A glutamate on a loop of the target, a transcription regulator AsnC/Lrp ligand binding domain-containing protein, sits in a cradle of hydrogen bonds from the backbone of a 93-residue minibinder. Every structure and binding verdict here comes from computation, not from experiment.

Target sequence: MTNGLHRHGAFDHYAAQTTLQEISMKPIFVQLQCAPGKTYDVADAIYQTELVSELYSTSGDYDLLLKVYIEEGQDIGKFINDNIANIPGIVRSLTTLTFKAF

Starting binder: MELKEILRLLSRYYAQQGVSLEEFIKMFNKLASKGFTPIETALILFAVVYENSKKRYEKLWEKISKIDKEATKSEKFKEALKELSEEFKKLAQ

Backbone model:
Amino acid sequence: MTNGLHRHGAFDHYAAQTTLQEISMKPIFVQLQCAPGKTYDVADAIYQTELVSELYSTSGDYDLLLKVYIEEGQDIGKFINDNIANIPGIVRSLTTLTFKAF
Amino acid sequence: MELKEILRLLSRYYAQQGVSLEEFIKMFNKLASKGFTPIETALILFAVVYENSKKRYEKLWEKISKIDKEATKSEKFKEALKELSEEFKKLAQ
Repeated sequence: MTNGLHRHGAFDHYAAQTTLQEISMKPIFVQLQCAPGKTYDVADAIYQTELVSELYSTSGDYDLLLKVYIEEGQDIGKFINDNIANIPGIVRSLTTLTFKAF
Repeated sequence: MELKEILRLLSRYYAQQGVSLEEFIKMFNKLASKGFTPIETALILFAVVYENSKKRYEKLWEKISKIDKEATKSEKFKEALKELSEEFKKLAQ
């Protein structure tokens, strides 16, 4: 019987709810230009990260469009470098921040 | 992995599914009212994401479920998973 933990457990829920209320997730968009013949390899690697909400192939100067949710205050440059830009086959990337959803 | 980090990660994946923060907190509080600890609640909610996108979130589930494997085996966990998966399907998109 861990009766003393019952009161502690209730405190843990309050702390958890406080943490959740402080979290704010916002989307950003990343466009990737891929080396010739590498677009599908890059897309697969992106998919395997499990960090991308939506992934599309696109026409124009870029080959892929990603929608990614980022926590407010997160170091976006580091997130991109650690999870996206290090994938072989990416020539360049363009990150578009968002400010307000309508 | 600390609870705070777990909650931040969980929030990211629910946002990715189109679930508002308000609805996510409502789901969290419903499980808390059933007597689940915050860790158990987080595990159930990760299982919900996994159940609805299995091939997409397999690595995440394998990593997260190891935090408390015994909790994931209980009947009350499985019942909550089923109930919240049905609610999740109504909210996602």

That glutamate is the target's Glu50, held at the start of the binder's helix 4. Binder helix 1 stretches from a target helix bearing Ala16 and Leu20 to strands bearing Ser53 and Tyr69, while helices 2 and 3 also meet that target helix. Each mutant is made from the best design so far and compared with it.

What happens with Y13K in helix 1 and F28L in helix 2?

Prediction: The modelled interface deteriorates sharply, leaving no reliable binding arrangement. Binder Tyr13 normally hydrogen-bonds to the backbone of target Glu50, and Phe28 covers target Ala16 and Leu20. Losing either aromatic ring could be responsible.

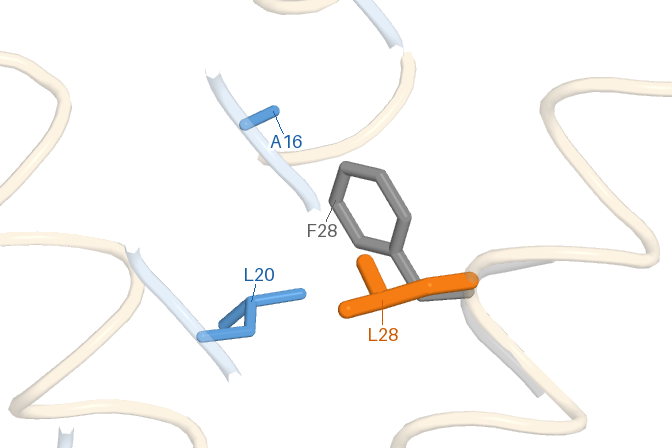
F28L is overlaid on the earlier pose near target Ala16 and Leu20, with the old side chain gray, the new one orange and target residues blue. The close-ups each come from a single predicted structure, whose polar contacts are dashed; the text goes by what most predictions agree on, which may be fewer bonds.

How does the binder fare with P38T in helix 3 and Y57F in a loop?

Prediction: It is expected to be a far weaker binder, and its placement becomes uncertain. The original proline rests against target Asp12, His13 and Ala16, and the tyrosine against Glu50. The missing proline ring or tyrosine hydroxyl might matter.

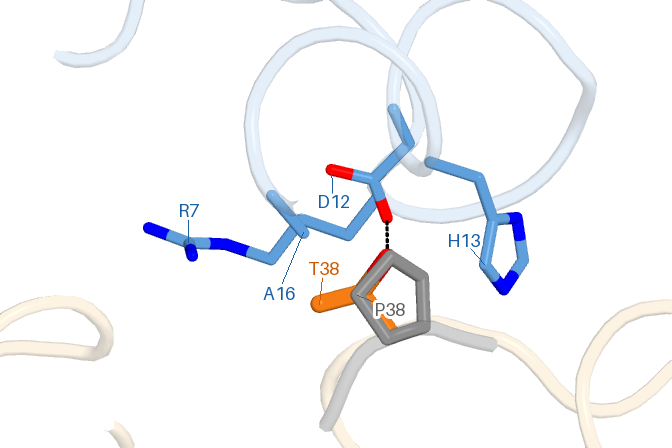
P38T is shown with target Arg7, Asp12, His13 and Ala16.

What does Y57H do alone?

Prediction: This mutant is predicted to bind far worse, with no dependable docking. Histidine is smaller and more polar than tyrosine, so it may fail to support the binder loop against target Glu50.

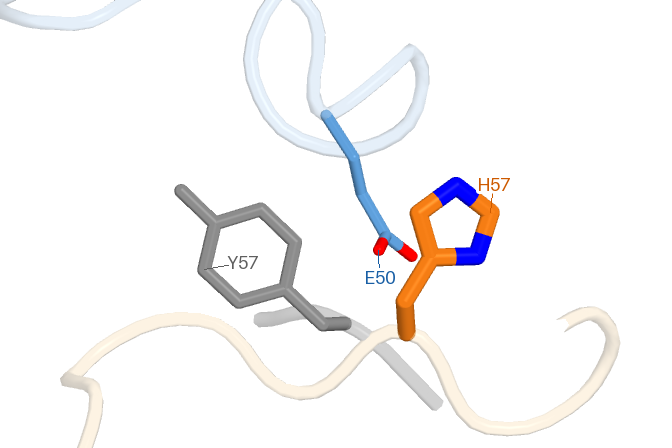
Y57H appears beside target Glu50.

What follows from R8E in helix 1 and F36I in a loop?

Prediction: The pair is computed to be strongly unfavorable, and no convincing complex forms. Binder Arg8 lies against target Ile23 and makes a salt bridge with Glu71, which a glutamate would probably repel. Binder Phe36, whose backbone bonds to target His13, changes too, so charge may not be the whole story.

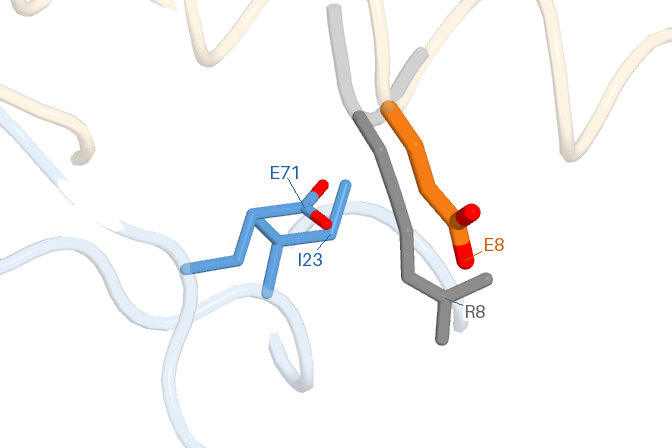
R8E is drawn with target Ile23 and Glu71.

And if Q16D in helix 1 accompanies F36K?

Prediction: The modelled interface deteriorates severely, with no trustworthy pose. Binder Gln16 lies against target Ser53; aspartate would bring a shorter, charged side chain near hydrophobic residues, where shedding water is costly. The lysine's share is unknown.

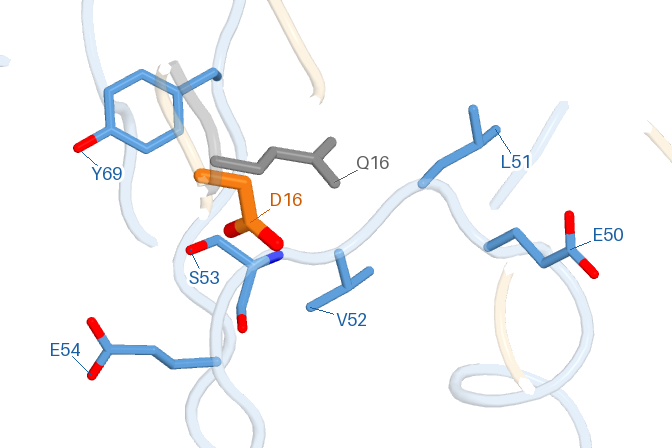
Q16D is overlaid on the earlier pose near target Leu51, Val52, Ser53 and Tyr69.

What about Q16M at the same helix position?

Prediction: The mutant is predicted to bind far better and becomes the best design so far. Where glutamine meets only target Ser53, methionine nestles against Leu51, Val52, Ser53 and Tyr69. The backbone hydrogen bond to Ser53 disappears, but a long, flexible, nonpolar side chain apparently more than compensates on this largely hydrophobic patch.

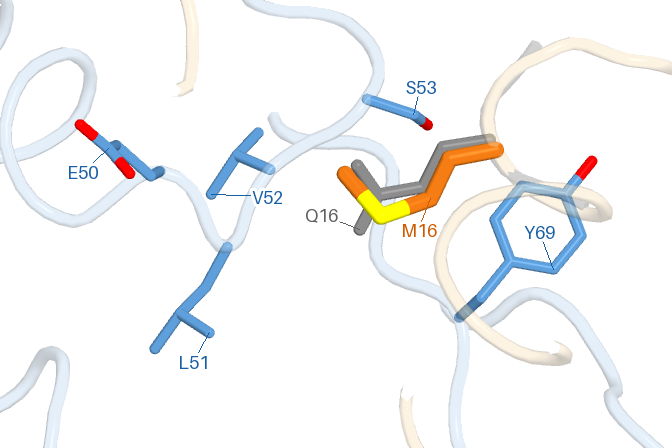
Q16M is shown among target Glu50, Leu51, Val52, Ser53 and Tyr69.

How does R12G, one helical turn away, affect binding?

Prediction: A much weaker binder is expected, and it cannot be placed with confidence. Binder Arg12 leans on target Met25 and hydrogen-bonds to the backbone of Tyr69. Glycine removes that side chain and may also loosen helix 1.

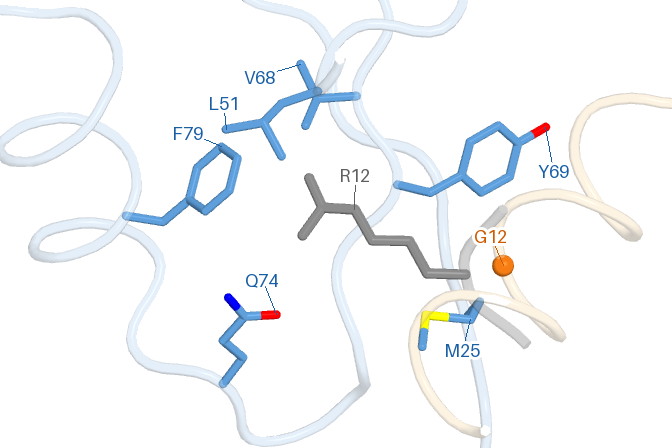
R12G is overlaid on the earlier pose near target Met25, Tyr69 and Gln74.

What comes of L21N in helix 2 with K59R in helix 4?

Prediction: The modelled interface is essentially unchanged, and neither mutation is kept. Binder residue 21 only grazes target Leu20 and Ile23 either way. Arg59 preserves lysine's hydrogen bonds to target Gln48 and Glu50 and engages Gln48 further, without evident benefit.

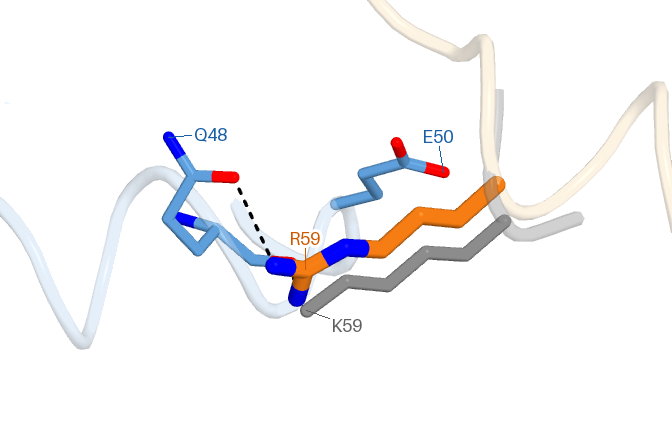
K59R appears with target Gln48 and Glu50.

What does the loop mutation F36T do?

Prediction: It is computed to be about neutral and is not retained. The binder's backbone hydrogen bond to target His13 goes, and threonine finds no lasting contact. Both that bond and the phenyl ring therefore seem dispensable.

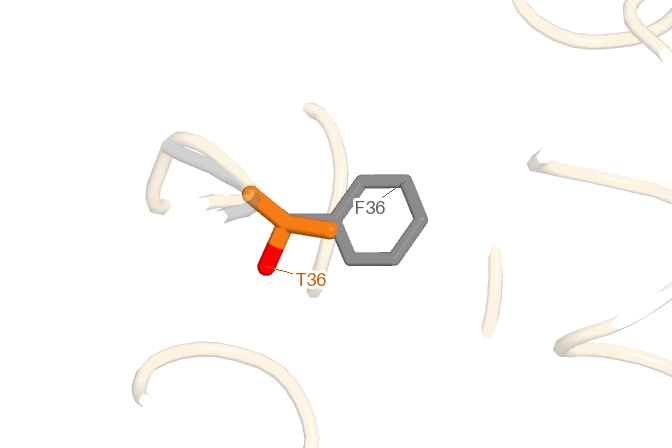
F36T is shown with no target residue close enough to draw.

What if L21N is paired with A32G, also in helix 2?

Prediction: The modelled interface improves, and both mutations carry forward. Binder Asn21 skims target Leu20, Gln21 and Ile23, while Gly32 gives up most of alanine's contact with target His13. Elsewhere, binder Asn29 reaches target Gln17, and binder Ser11 shifts from target Ile23 to Met25. The helices may settle differently, but neither mutation alone can be credited.

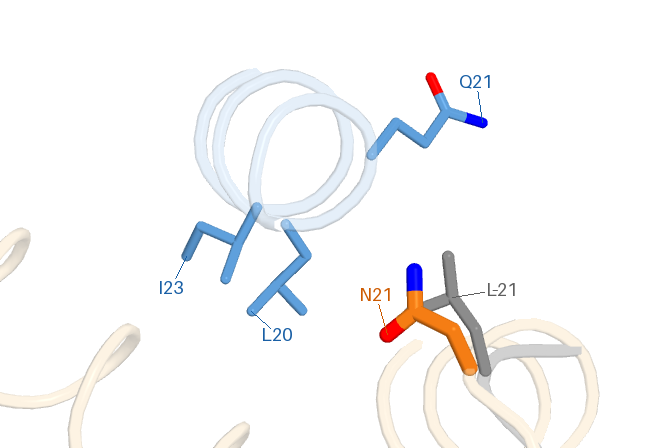
L21N is drawn beside target Leu20, Gln21 and Ile23.

How does helix 1 respond to R12K?

Prediction: The mutant is predicted to bind about equally well, so Arg12 stays. Lysine keeps the contact with target Met25 and the bond to the Tyr69 backbone, trading a hydrogen bond to Gln74 for packing against Tyr69. Set beside glycine, this suggests that a long, positive hydrogen-bond donor is what counts.

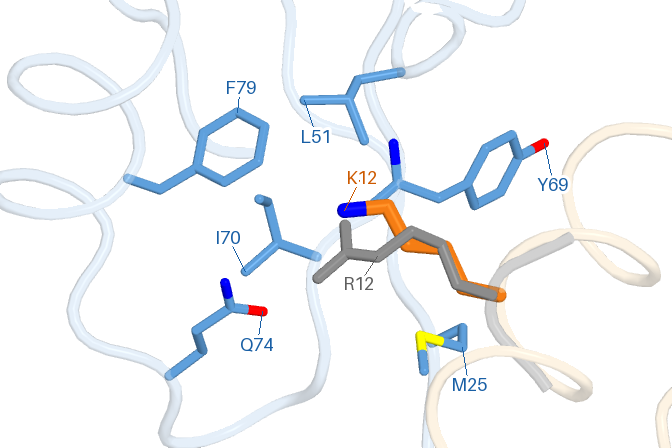
R12K is shown near target Met25, Tyr69 and Gln74.

What results from L7R in helix 1 and I25R in helix 2?

Prediction: Together they are computed to be highly unfavorable, with no credible bound position. Binder Leu7 contacts target Ala16, Thr19 and Leu20, and binder Ile25 contacts target Gln17, Leu20 and Gln21. Bulky, charged arginines probably disrupt this nonpolar enclosure of Leu20.

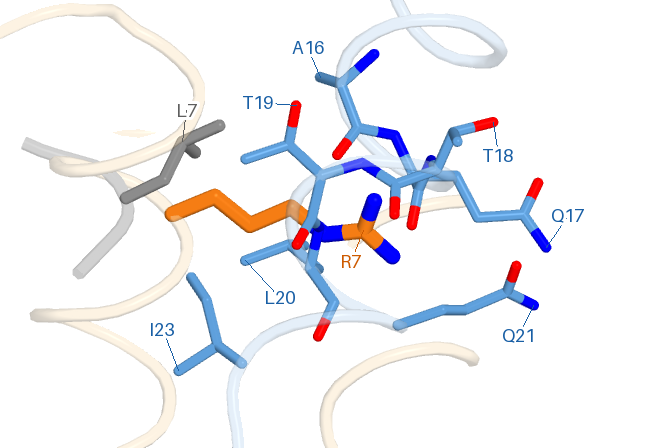
L7R is overlaid on the earlier pose near target Ala16, Thr19 and Leu20.

Where do G32M in helix 2 and E58S in helix 4 lead?

Prediction: A binder of similar strength is expected, and the pair is set aside. Binder Met32 restores contact with target His13, and Ser58 keeps the backbone bond to target Glu50. Binder Ile25, Phe28 and Asn29 each lose a contact with the target helix, perhaps offsetting any gain.

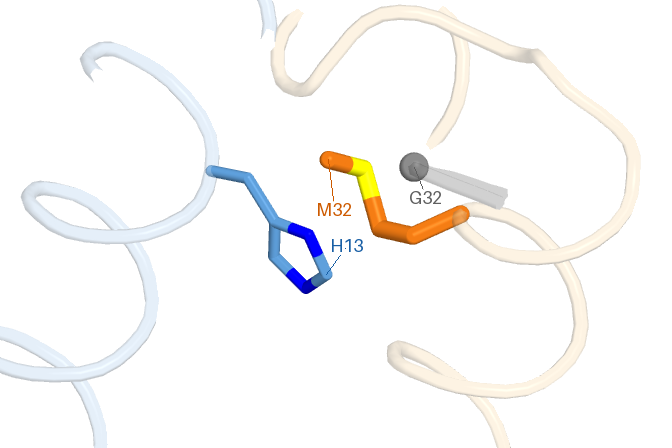
G32M appears next to target His13.

What is the effect of R56K in the loop before helix 4?

Prediction: The modelled interface holds about steady, and Arg56 remains. Lysine still lies against target Tyr47 but lacks arginine's hydrogen bond to the Val52 backbone, which thus seems to contribute little.

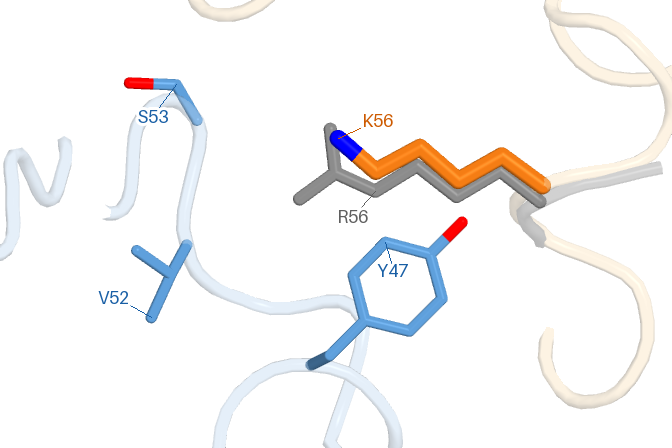
R56K is drawn with target Tyr47, Val52 and Ser53.

What if N29S in helix 2 accompanies E58S?

Prediction: This mutant is predicted to bind better and becomes the best design so far. The smaller Ser29 eases away from target Gln17, which binder Phe28 now contacts. Ser58 keeps its backbone bond to target Glu50 while removing a nearby negative charge. Closer packing or reduced repulsion could help, though neither mutation is tested alone.

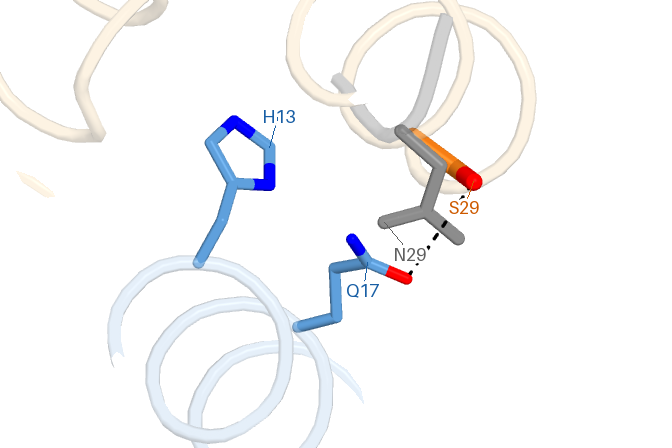
N29S is shown with target His13 and Gln17.

How do M16V in helix 1 and S29Y in helix 2 play out?

Prediction: The modelled interface deteriorates greatly. Binder Val16 touches target Ser53 and Tyr69 but falls short of Leu51 and Val52. Binder Tyr29 hydrogen-bonds to target Gln17, yet binder Phe28, Gly32 and Pro38 lose contacts along that target helix. Shorter reach, crowding by tyrosine, or both may be responsible.

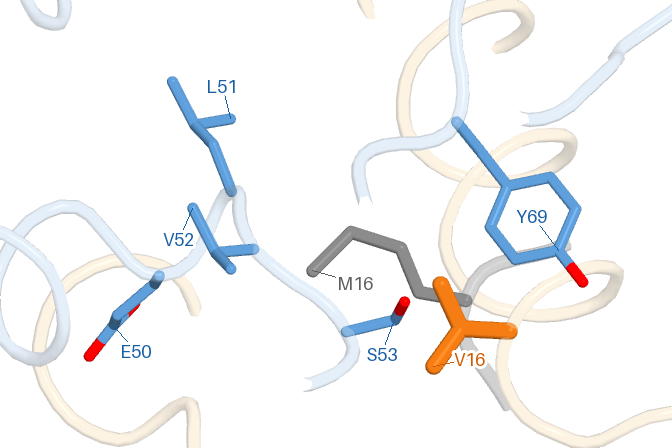
M16V appears among target Glu50, Leu51, Val52, Ser53 and Tyr69.

What happens when R8K in helix 1 joins F28L in helix 2?

Prediction: The mutant is expected to be a far weaker binder. Lys8 preserves the contact with target Ile23 and the salt bridge to Glu71. Leu28, however, abandons target His13, Ala16, Gln17 and Leu20 for Phe11, which also meets binder Phe36 and Pro38. This rearrangement casts suspicion on the lost ring, without isolating it.

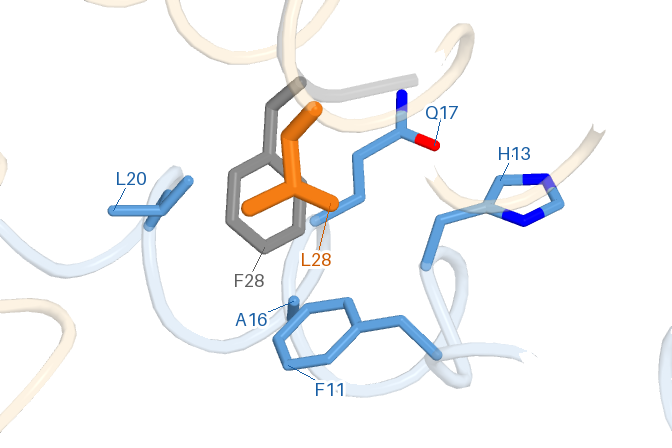
F28L is drawn with target Phe11, His13, Ala16, Gln17 and Leu20.

What do K59E and L60A do in helix 4?

Prediction: They are computed to be unfavorable. Both positions keep their backbone bonds to target Glu50, but binder Glu59 puts a like charge beside it, and binder Tyr13, Pro38 and Arg56 lose some packing. Repulsion is a plausible cause, though trimming Leu60 may contribute.

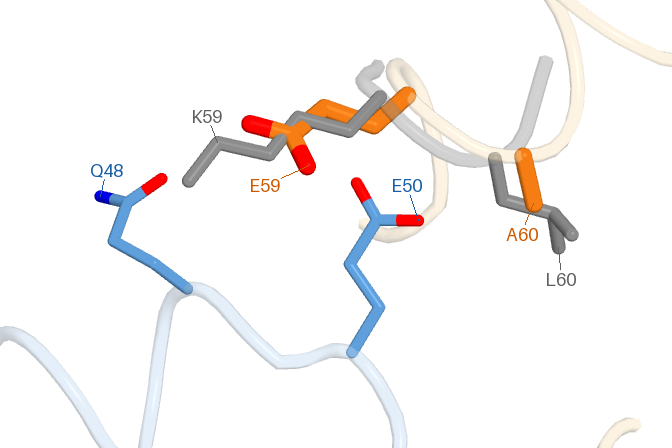
K59E and L60A are shown with target Gln48 and Glu50.

The best design overall carries Q16M, L21N, N29S, A32G and E58S. It is predicted to bind far better than the starting design, with a confidently modelled interface.

Final binder: MELKEILRLLSRYYAMQGVSNEEFIKMFSKLGSKGFTPIETALILFAVVYENSKKRYSKLWEKISKIDKEATKSEKFKEALKELSEEFKKLAQ

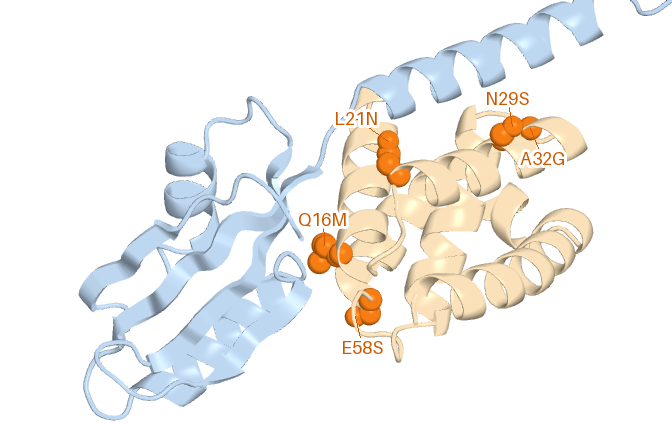
The final complex shows the target in pale blue and the binder in pale orange, with side chains that differ from the start as orange spheres.

Along the target's strands, the predictions favor a long, nonpolar side chain at binder position 16, where methionine spans target Leu51, Val52, Ser53 and Tyr69. They also favor arginine or lysine at position 12, reaching the target's Tyr69 backbone, and probably a positive charge at position 8, opposite target Glu71.

Against the target helix around Ala16 and Leu20, they favor keeping the binder's nonpolar Leu7, Ile25, Phe28 and Pro38, with small residues at 29 and 32, although this evidence comes from paired mutations. Around target Glu50, they favor the backbone cradle of binder residues 58 to 60, flanked by Tyr13 and Tyr57. The changes to avoid, on these predictions, are acidic side chains facing target Glu50 or Glu71, charges in the hydrophobic patches, and shorter replacements for the binder's Arg12, Met16, Phe28 or Tyr57.